A tyrosine on a strand of the target, a eukaryotic DUF866 domain-containing protein, met two loops of the starting nanobody at once. The site around it was mostly strand surface and included a second tyrosine, an alanine and a glutamate. Nothing was measured at the bench: all structures and effects on binding were predicted by a model.

Target sequence: MVVIQLRMKADLENVDSIEIPAGHTWVLDVKQAAGEEVRERVTVSESETQDIPNSRGTANFVVRWDGSKQAATLNVQDVKKVTRRTYTAEDSGKFVSIVAFECRGLEPVRWYPADGYIVKSKRATFKDADLSEDWAEYDQDANLSLGIYNVEWQFQVSR

Starting binder: QVQLVESGGGSAQPGGSLRLSCAVSGSTFSGDLSGWFRQAPGKQRELVARIGSDGTPLNYADSVKGRFTISRDNGWNTVYLQSNSLKPEDSAVYYCNVFDLRSDTKRYKAYWGQGTQVTVSS

The predicted pose of the binder on its target:
Amino acid sequence: MVVIQLRMKADLENVDSIEIPAGHTWVLDVKQAAGEEVRERVTVSESETQDIPNSRGTANFVVRWDGSKQAATLNVQDVKKVTRRTYTAEDSGKFVSIVAFECRGLEPVRWYPADGYIVKSKRATFKDADLSEDWAEYDQDANLSLGIYNVEWQFQVSR
Amino acid sequence: QVQLVESGGGSAQPGGSLRLSCAVSGSTFSGDLSGWFRQAPGKQRELVARIGSDGTPLNYADSVKGRFTISRDNGWNTVYLQSNSLKPEDSAVYYCNVFDLRSDTKRYKAYWGQGTQVTVSS
Repeated sequence: MVVIQLRMKADLENVDSIEIPAGHTWVLDVKQAAGEEVRERVTVSESETQDIPNSRGTANFVVRWDGSKQAATLNVQDVKKVTRRTYTAEDSGKFVSIVAFECRGLEPVRWYPADGYIVKSKRATFKDADLSEDWAEYDQDANLSLGIYNVEWQFQVSR
Repeated sequence: QVQLVESGGGSAQPGGSLRLSCAVSGSTFSGDLSGWFRQAPGKQRELVARIGSDGTPLNYADSVKGRFTISRDNGWNTVYLQSNSLKPEDSAVYYCNVFDLRSDTKRYKAYWGQGTQVTVSS
């Protein structure tokens, strides 16, 4: 069992925060921890669970690798004092751990930001923001351009 | 497809001036928001100036107010940054940026140039 942090970095123009709501669906590539098999663009909903084969347990995501008798699992979690579901203007240009994944028999290797984010400026809130590409808006009343650019990610093993 | 090409970078002495240009192609340019960003080594990319489609400057970074002037010429599809009273801390790669309002999605799409180096000797 390994806990892996997802760290996010972005450049912000006139954006106060990017918030990741509870129940978010994460889009990831996962690989077999002790092998070469990869599943691309798997979706992991924090609000849903799947039964683990031959077990009374559940996980947010379950996969059985070819040739493996035991299923691999991934669970979404927050780590107190380590992860934050908010990326702020003060964070701009820096990596922040936004969530963690408890992994057994697999590891995440790519994050697709996708949509579902809440973006806040001084005067407006944008729900269901899509960060798959650069995100841009114009606040005409304030004569301000808003932007989220160059989203980067990295995975870091927690001890 | 929108393409941005920056020019006018180079070396300057402190107190000197440079005029940066950004040629925009593949866009209806006059409907777009344009801007200049800069990035020094080891630093985050920062907004320098932004200009509206009507040629009205919208915003300047505090560090360049009174020294830099953004402008645009829709006839030549070009955005300019007149950079006066240059300081060593202005040394960076300068990037042109355009917000292109897409009629099919009704969303802005951001485009970036490849950058032009500005070096102000210390």

Numbering ran sequentially along each chain and followed no antibody scheme. That first tyrosine, target Y138, touched binder L33 in CDR1 and Y108 in CDR3, which also covered target A136 and E137. Binder F99, also in CDR3, lay against target A136, S145 and Y149. In CDR2, R50 made a salt bridge with target E13 and a hydrogen bond to S145. From the framework, L47 met target E13, while F37 and W112 rested on target Y149, with W112 also hydrogen bonding to target D134. Every substitution was made in the binder, on the baseline, meaning the best design so far.

Trial 1 introduced F99A/R107G into CDR3, and predicted affinity fell steeply. The variant could not be placed on the target with confidence. Alanine removed the ring that had covered target A136, S145 and Y149, whereas R107 had only grazed target D130. Lost packing at position 99 was the likelier cause, but glycine may also have loosened the loop, and the two effects were not separated.

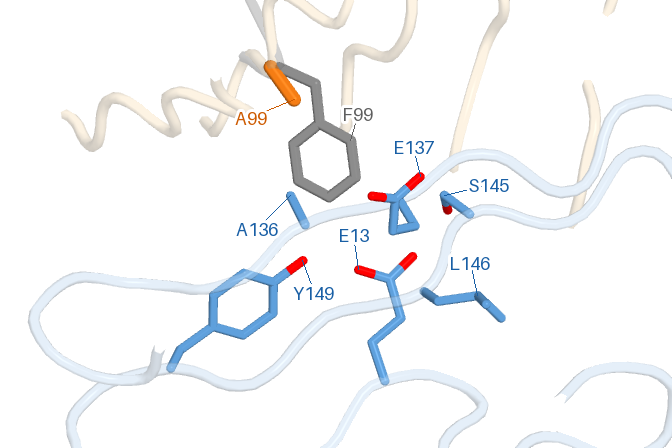
F99A laid onto the earlier pose near target A136, S145 and Y149, with the old side chain gray, the new one orange and target residues blue. Dashes in these pictures mark polar contacts in a single prediction; the description keeps to bonds found in a majority of the models.

In trial 2, modelled binding for F99L/Y108G was stronger than for the baseline. Leucine kept the contact with target A136. G108 gave up the tyrosine's packing but formed a backbone-to-backbone hydrogen bond with A136, and binder L101 took over the surface of target A136, E137 and Y138. CDR3 appeared to have found another way to cover that strand, though neither substitution could be credited alone. Both were carried forward.

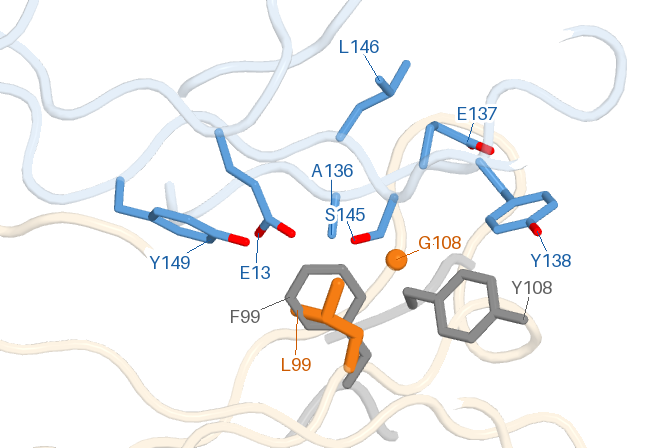
F99L/Y108G beside target A136, E137, Y138, S145 and Y149.

Trial 3 compared L33S with the new baseline, and predicted binding was weaker. Leucine had packed against target Y138 and S145, while serine offered only a hydrogen bond to S145. Binder R50 meanwhile shifted its hydrogen bond from target S145 to Y149. A small polar group probably could not replace nonpolar contact with the Y138 ring, and leucine stayed.

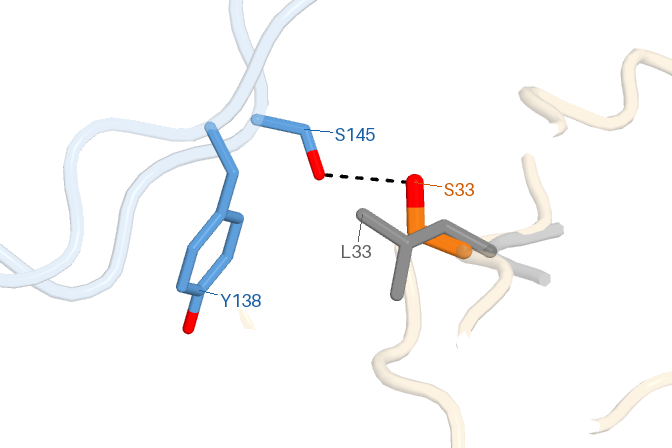
L33S beside target Y138 and S145.

When L58V/R107T was made in trial 4, computed affinity declined. In CDR2, valine settled against target N143, which leucine had only brushed. In CDR3, threonine retained contact with target W135 but lost the salt bridges to D130 and E133 that R107 made in this baseline. Removing a positive charge beside those acids plausibly outweighed any gain at position 58, although the paired change left that unproven.

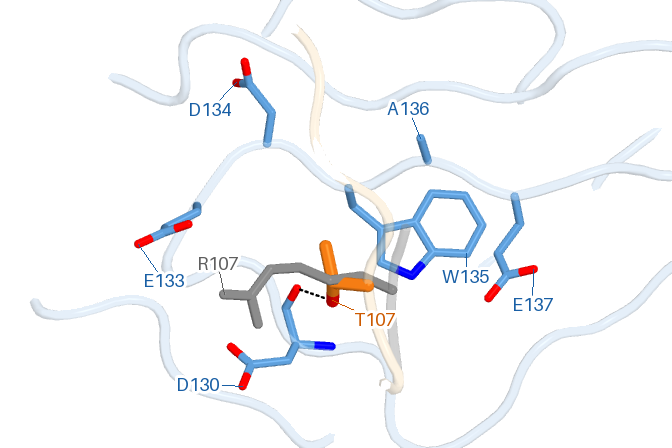
R107T near target D130, E133 and W135.

Carrying G52K in trial 5, the binder was essentially unchanged in predicted binding. Glycine at this CDR2 position had made no lasting contact. Lysine just reached target Y138 and N143, and binder L58 gained packing against N143. These peripheral contacts seemed to add little, and the substitution was not kept.

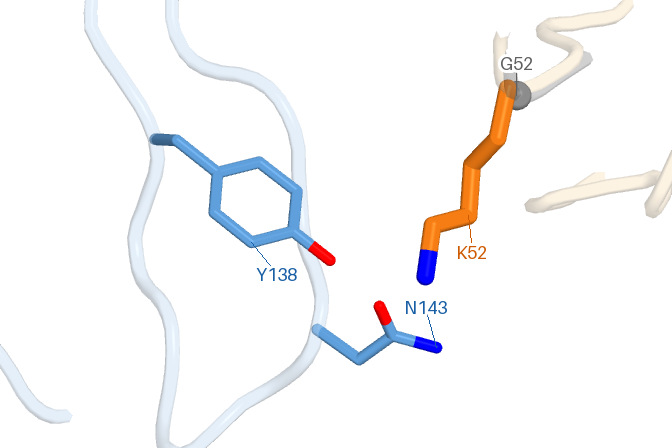
G52K near target Y138 and N143.

Given K106R in trial 6, modelled binding stayed about level. The CDR3 lysine had formed salt bridges with target D115 and D128, lain against D130 and made a backbone hydrogen bond to W135. Arginine kept only the D115 bridge. The lost contacts carried no evident cost, perhaps because retaining a positive charge was enough here. The baseline kept K106.

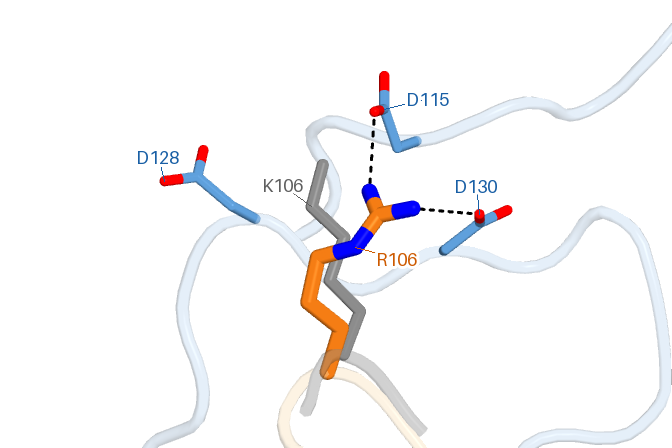
K106R among target D115, D128 and D130.

With A110T in trial 7, expected affinity fell. Alanine at this CDR3 position had rested on target Y149. Threonine preserved that contact and added packing and a hydrogen bond to target D134. The contacts did not explain the decline, and alanine was retained.

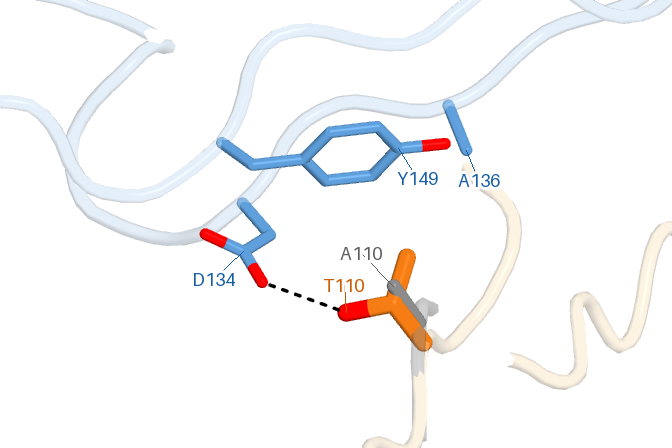
A110T beside target D134, A136 and Y149.

In trial 8, predicted binding strength for L33Y was lower than for the baseline. Tyrosine still touched target Y138 but lost leucine's contact with S145. Either the larger ring or its hydroxyl may have fitted poorly there, and this trial could not distinguish them.

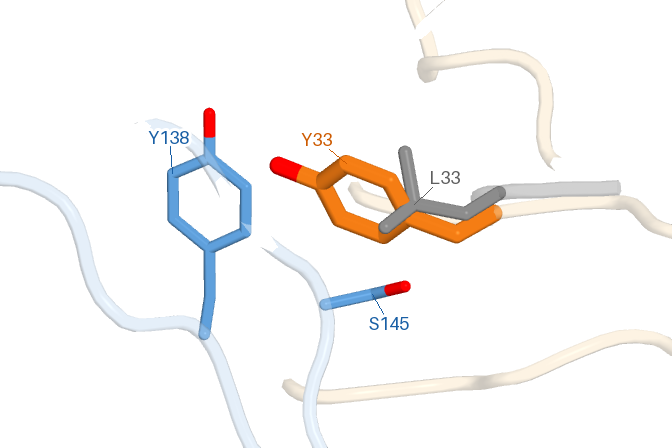
L33Y beside target Y138 and S145.

Trial 9 set L101Y against the baseline, and computed binding was weaker. The CDR3 leucine had spanned target A136, E137 and Y138, whereas tyrosine reached only the latter two. Binder R107 gained packing against target D130, without making up the difference. The compact leucine probably fitted better over the small, nonpolar A136.

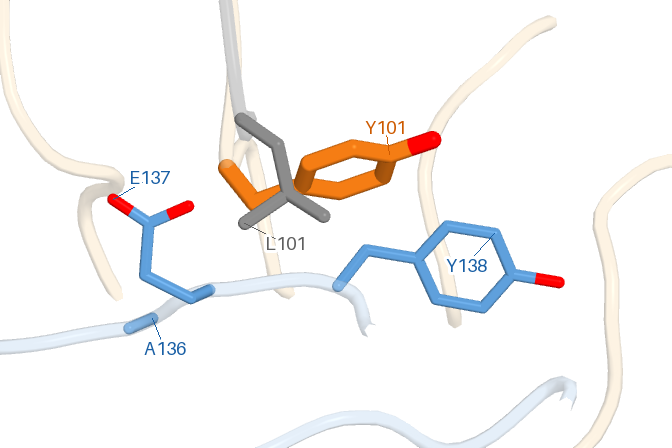
L101Y beside target A136, E137 and Y138.

When R50H was made in trial 10, predicted affinity dropped sharply. Histidine hydrogen bonded to target E13 and S145, but the E13 salt bridge was gone. Binder L33 and L101 both lost target Y138, and L101 also lost A136. Framework residues Q44 and R45 gained contacts with target N150, and Q44 with E152. This suggested that the shorter, mostly neutral side chain let the binder shift away from the Y138 patch.

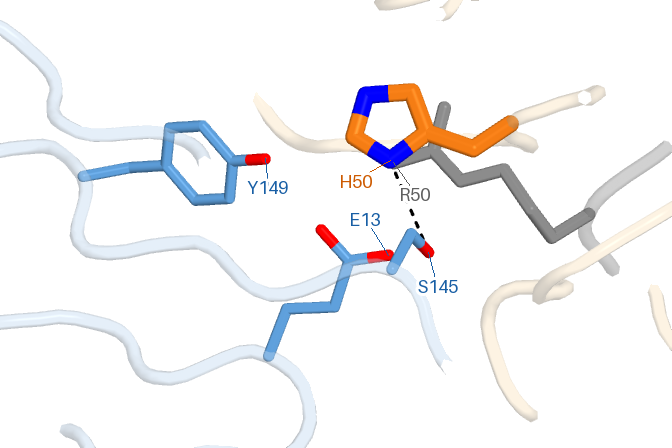
R50H near target E13, S145 and Y149.

Carrying L33F in trial 11, the binder improved on the baseline in modelled binding. Phenylalanine touched the same target residues as leucine, Y138 and S145, presumably with a broader nonpolar face. Set beside L33S and L33Y, this suggested that the position favored hydrophobic bulk, and that tyrosine's hydroxyl had been the liability. F33 joined the baseline.

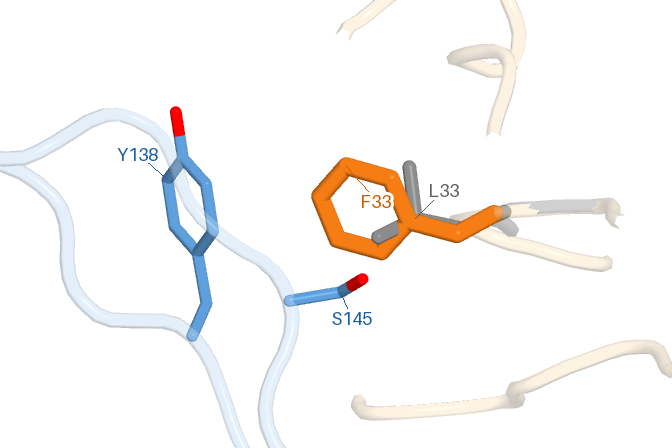
L33F beside target Y138 and S145.

Given L101Y in trial 12, now alongside F33, predicted binding dropped. Tyrosine again kept target E137 and Y138 while losing A136, and binder F37 also lost contact with target E13. The same result in two backgrounds supported a better fit for leucine, which stayed.

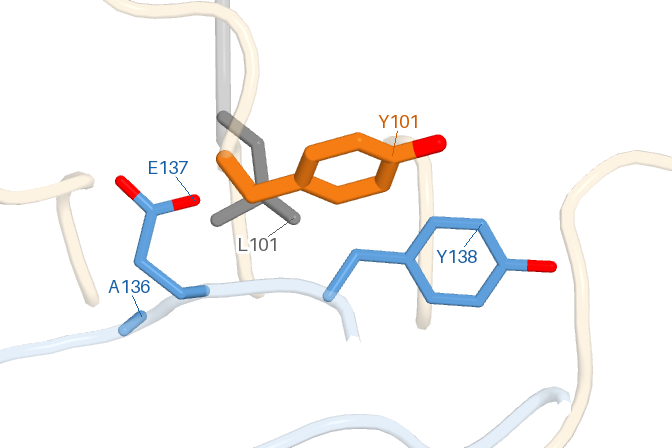
L101Y in the F33 background, beside target A136, E137 and Y138.

With G108Y in trial 13, expected affinity rose. The restored tyrosine traded glycine's backbone hydrogen bond for packing across target A136, E137 and Y138. Binder L101 ceded A136 and E137, and binder N59 gained contact with target L144. The broad ring apparently served this strand better, which hinted that F99L had driven the gain in trial 2, although the background had since changed. Y108 was carried forward.

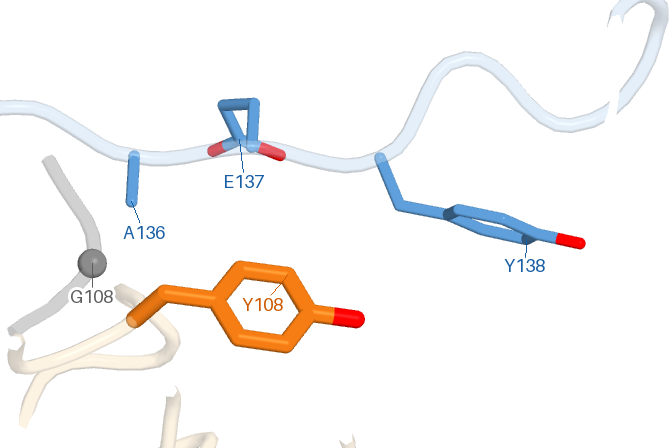
G108Y beside target A136, E137 and Y138.

In trial 14, computed binding strength for S30G was about level with the baseline. Neither residue at this CDR1 position made persistent contact with the target, which probably explained the indifference. Serine was retained.

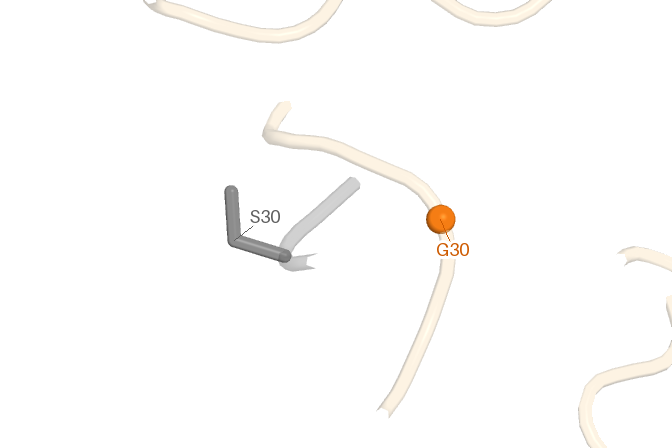
S30G with the old binder laid onto the new pose and no target residue close enough to draw.

Trial 15 compared R50I with the baseline, and predicted binding was far weaker. No reliable bound arrangement emerged. Isoleucine could supply neither the salt bridge to target E13 nor the hydrogen bond to S145. Together with R50H, this pointed to arginine's charge and reach as an anchor for the interface.

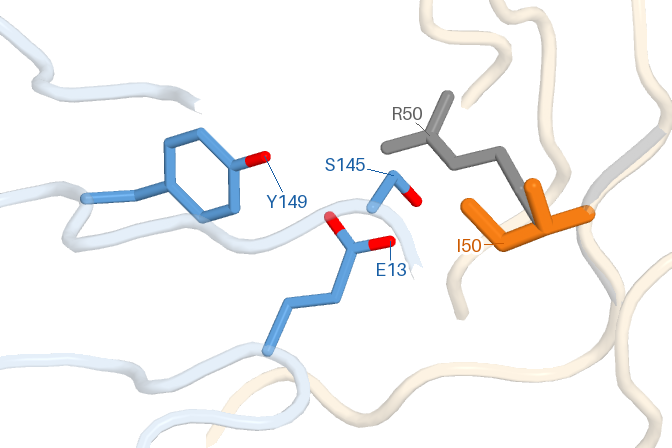
R50I laid onto the earlier pose near target E13, S145 and Y149.

When N59D/L99I was made in trial 16, modelled affinity declined. In CDR2, asparagine had packed against target L144, while aspartate only skimmed L144 and N14. Isoleucine kept leucine's contact with target A136. A new charge beside the nonpolar L144, or the different branching at position 99, could have been responsible. Neither substitution was kept.

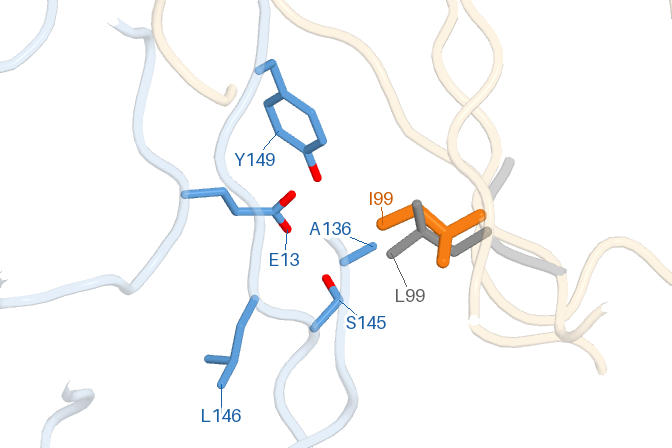
L99I near target A136, S145 and Y149.

The best design overall came from trial 13. It differed from the start only by L33F/F99L, yet its predicted binding was far better and its interface was modelled with confidence.

Final binder: QVQLVESGGGSAQPGGSLRLSCAVSGSTFSGDFSGWFRQAPGKQRELVARIGSDGTPLNYADSVKGRFTISRDNGWNTVYLQSNSLKPEDSAVYYCNVLDLRSDTKRYKAYWGQGTQVTVSS

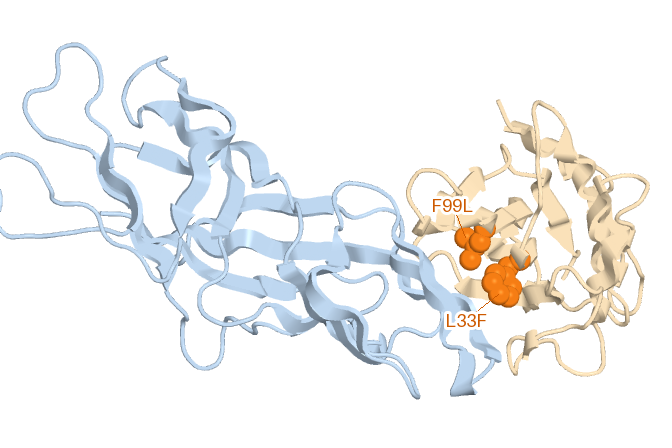
The whole final complex, with the target pale blue, the binder pale orange and the side chains changed by L33F/F99L as orange spheres.

The predictions favored a binder with arginine at position 50, reaching target E13 and S145, and close packing over the target strand from A136 to Y138. That packing was best supplied by phenylalanine at 33, leucine at 99 and tyrosine at 108, with leucine preferred to tyrosine at 101. Around this core, binder L58 and N59 met target L144, and the framework residues F37, L47 and W112, which were never varied, covered target E13 and Y149.

The clearest thing to avoid was replacing binder R50, followed by a hydroxyl-bearing side chain at 33, tyrosine at 101 or threonine at 110. Alanine or isoleucine at 99, aspartate at 59, valine at 58 and loss of R107 were disfavored only within pairs. The substitutions tried at 30, 52 and 106 made little difference, and a new hydrogen bond alone was no guarantee of stronger predicted binding.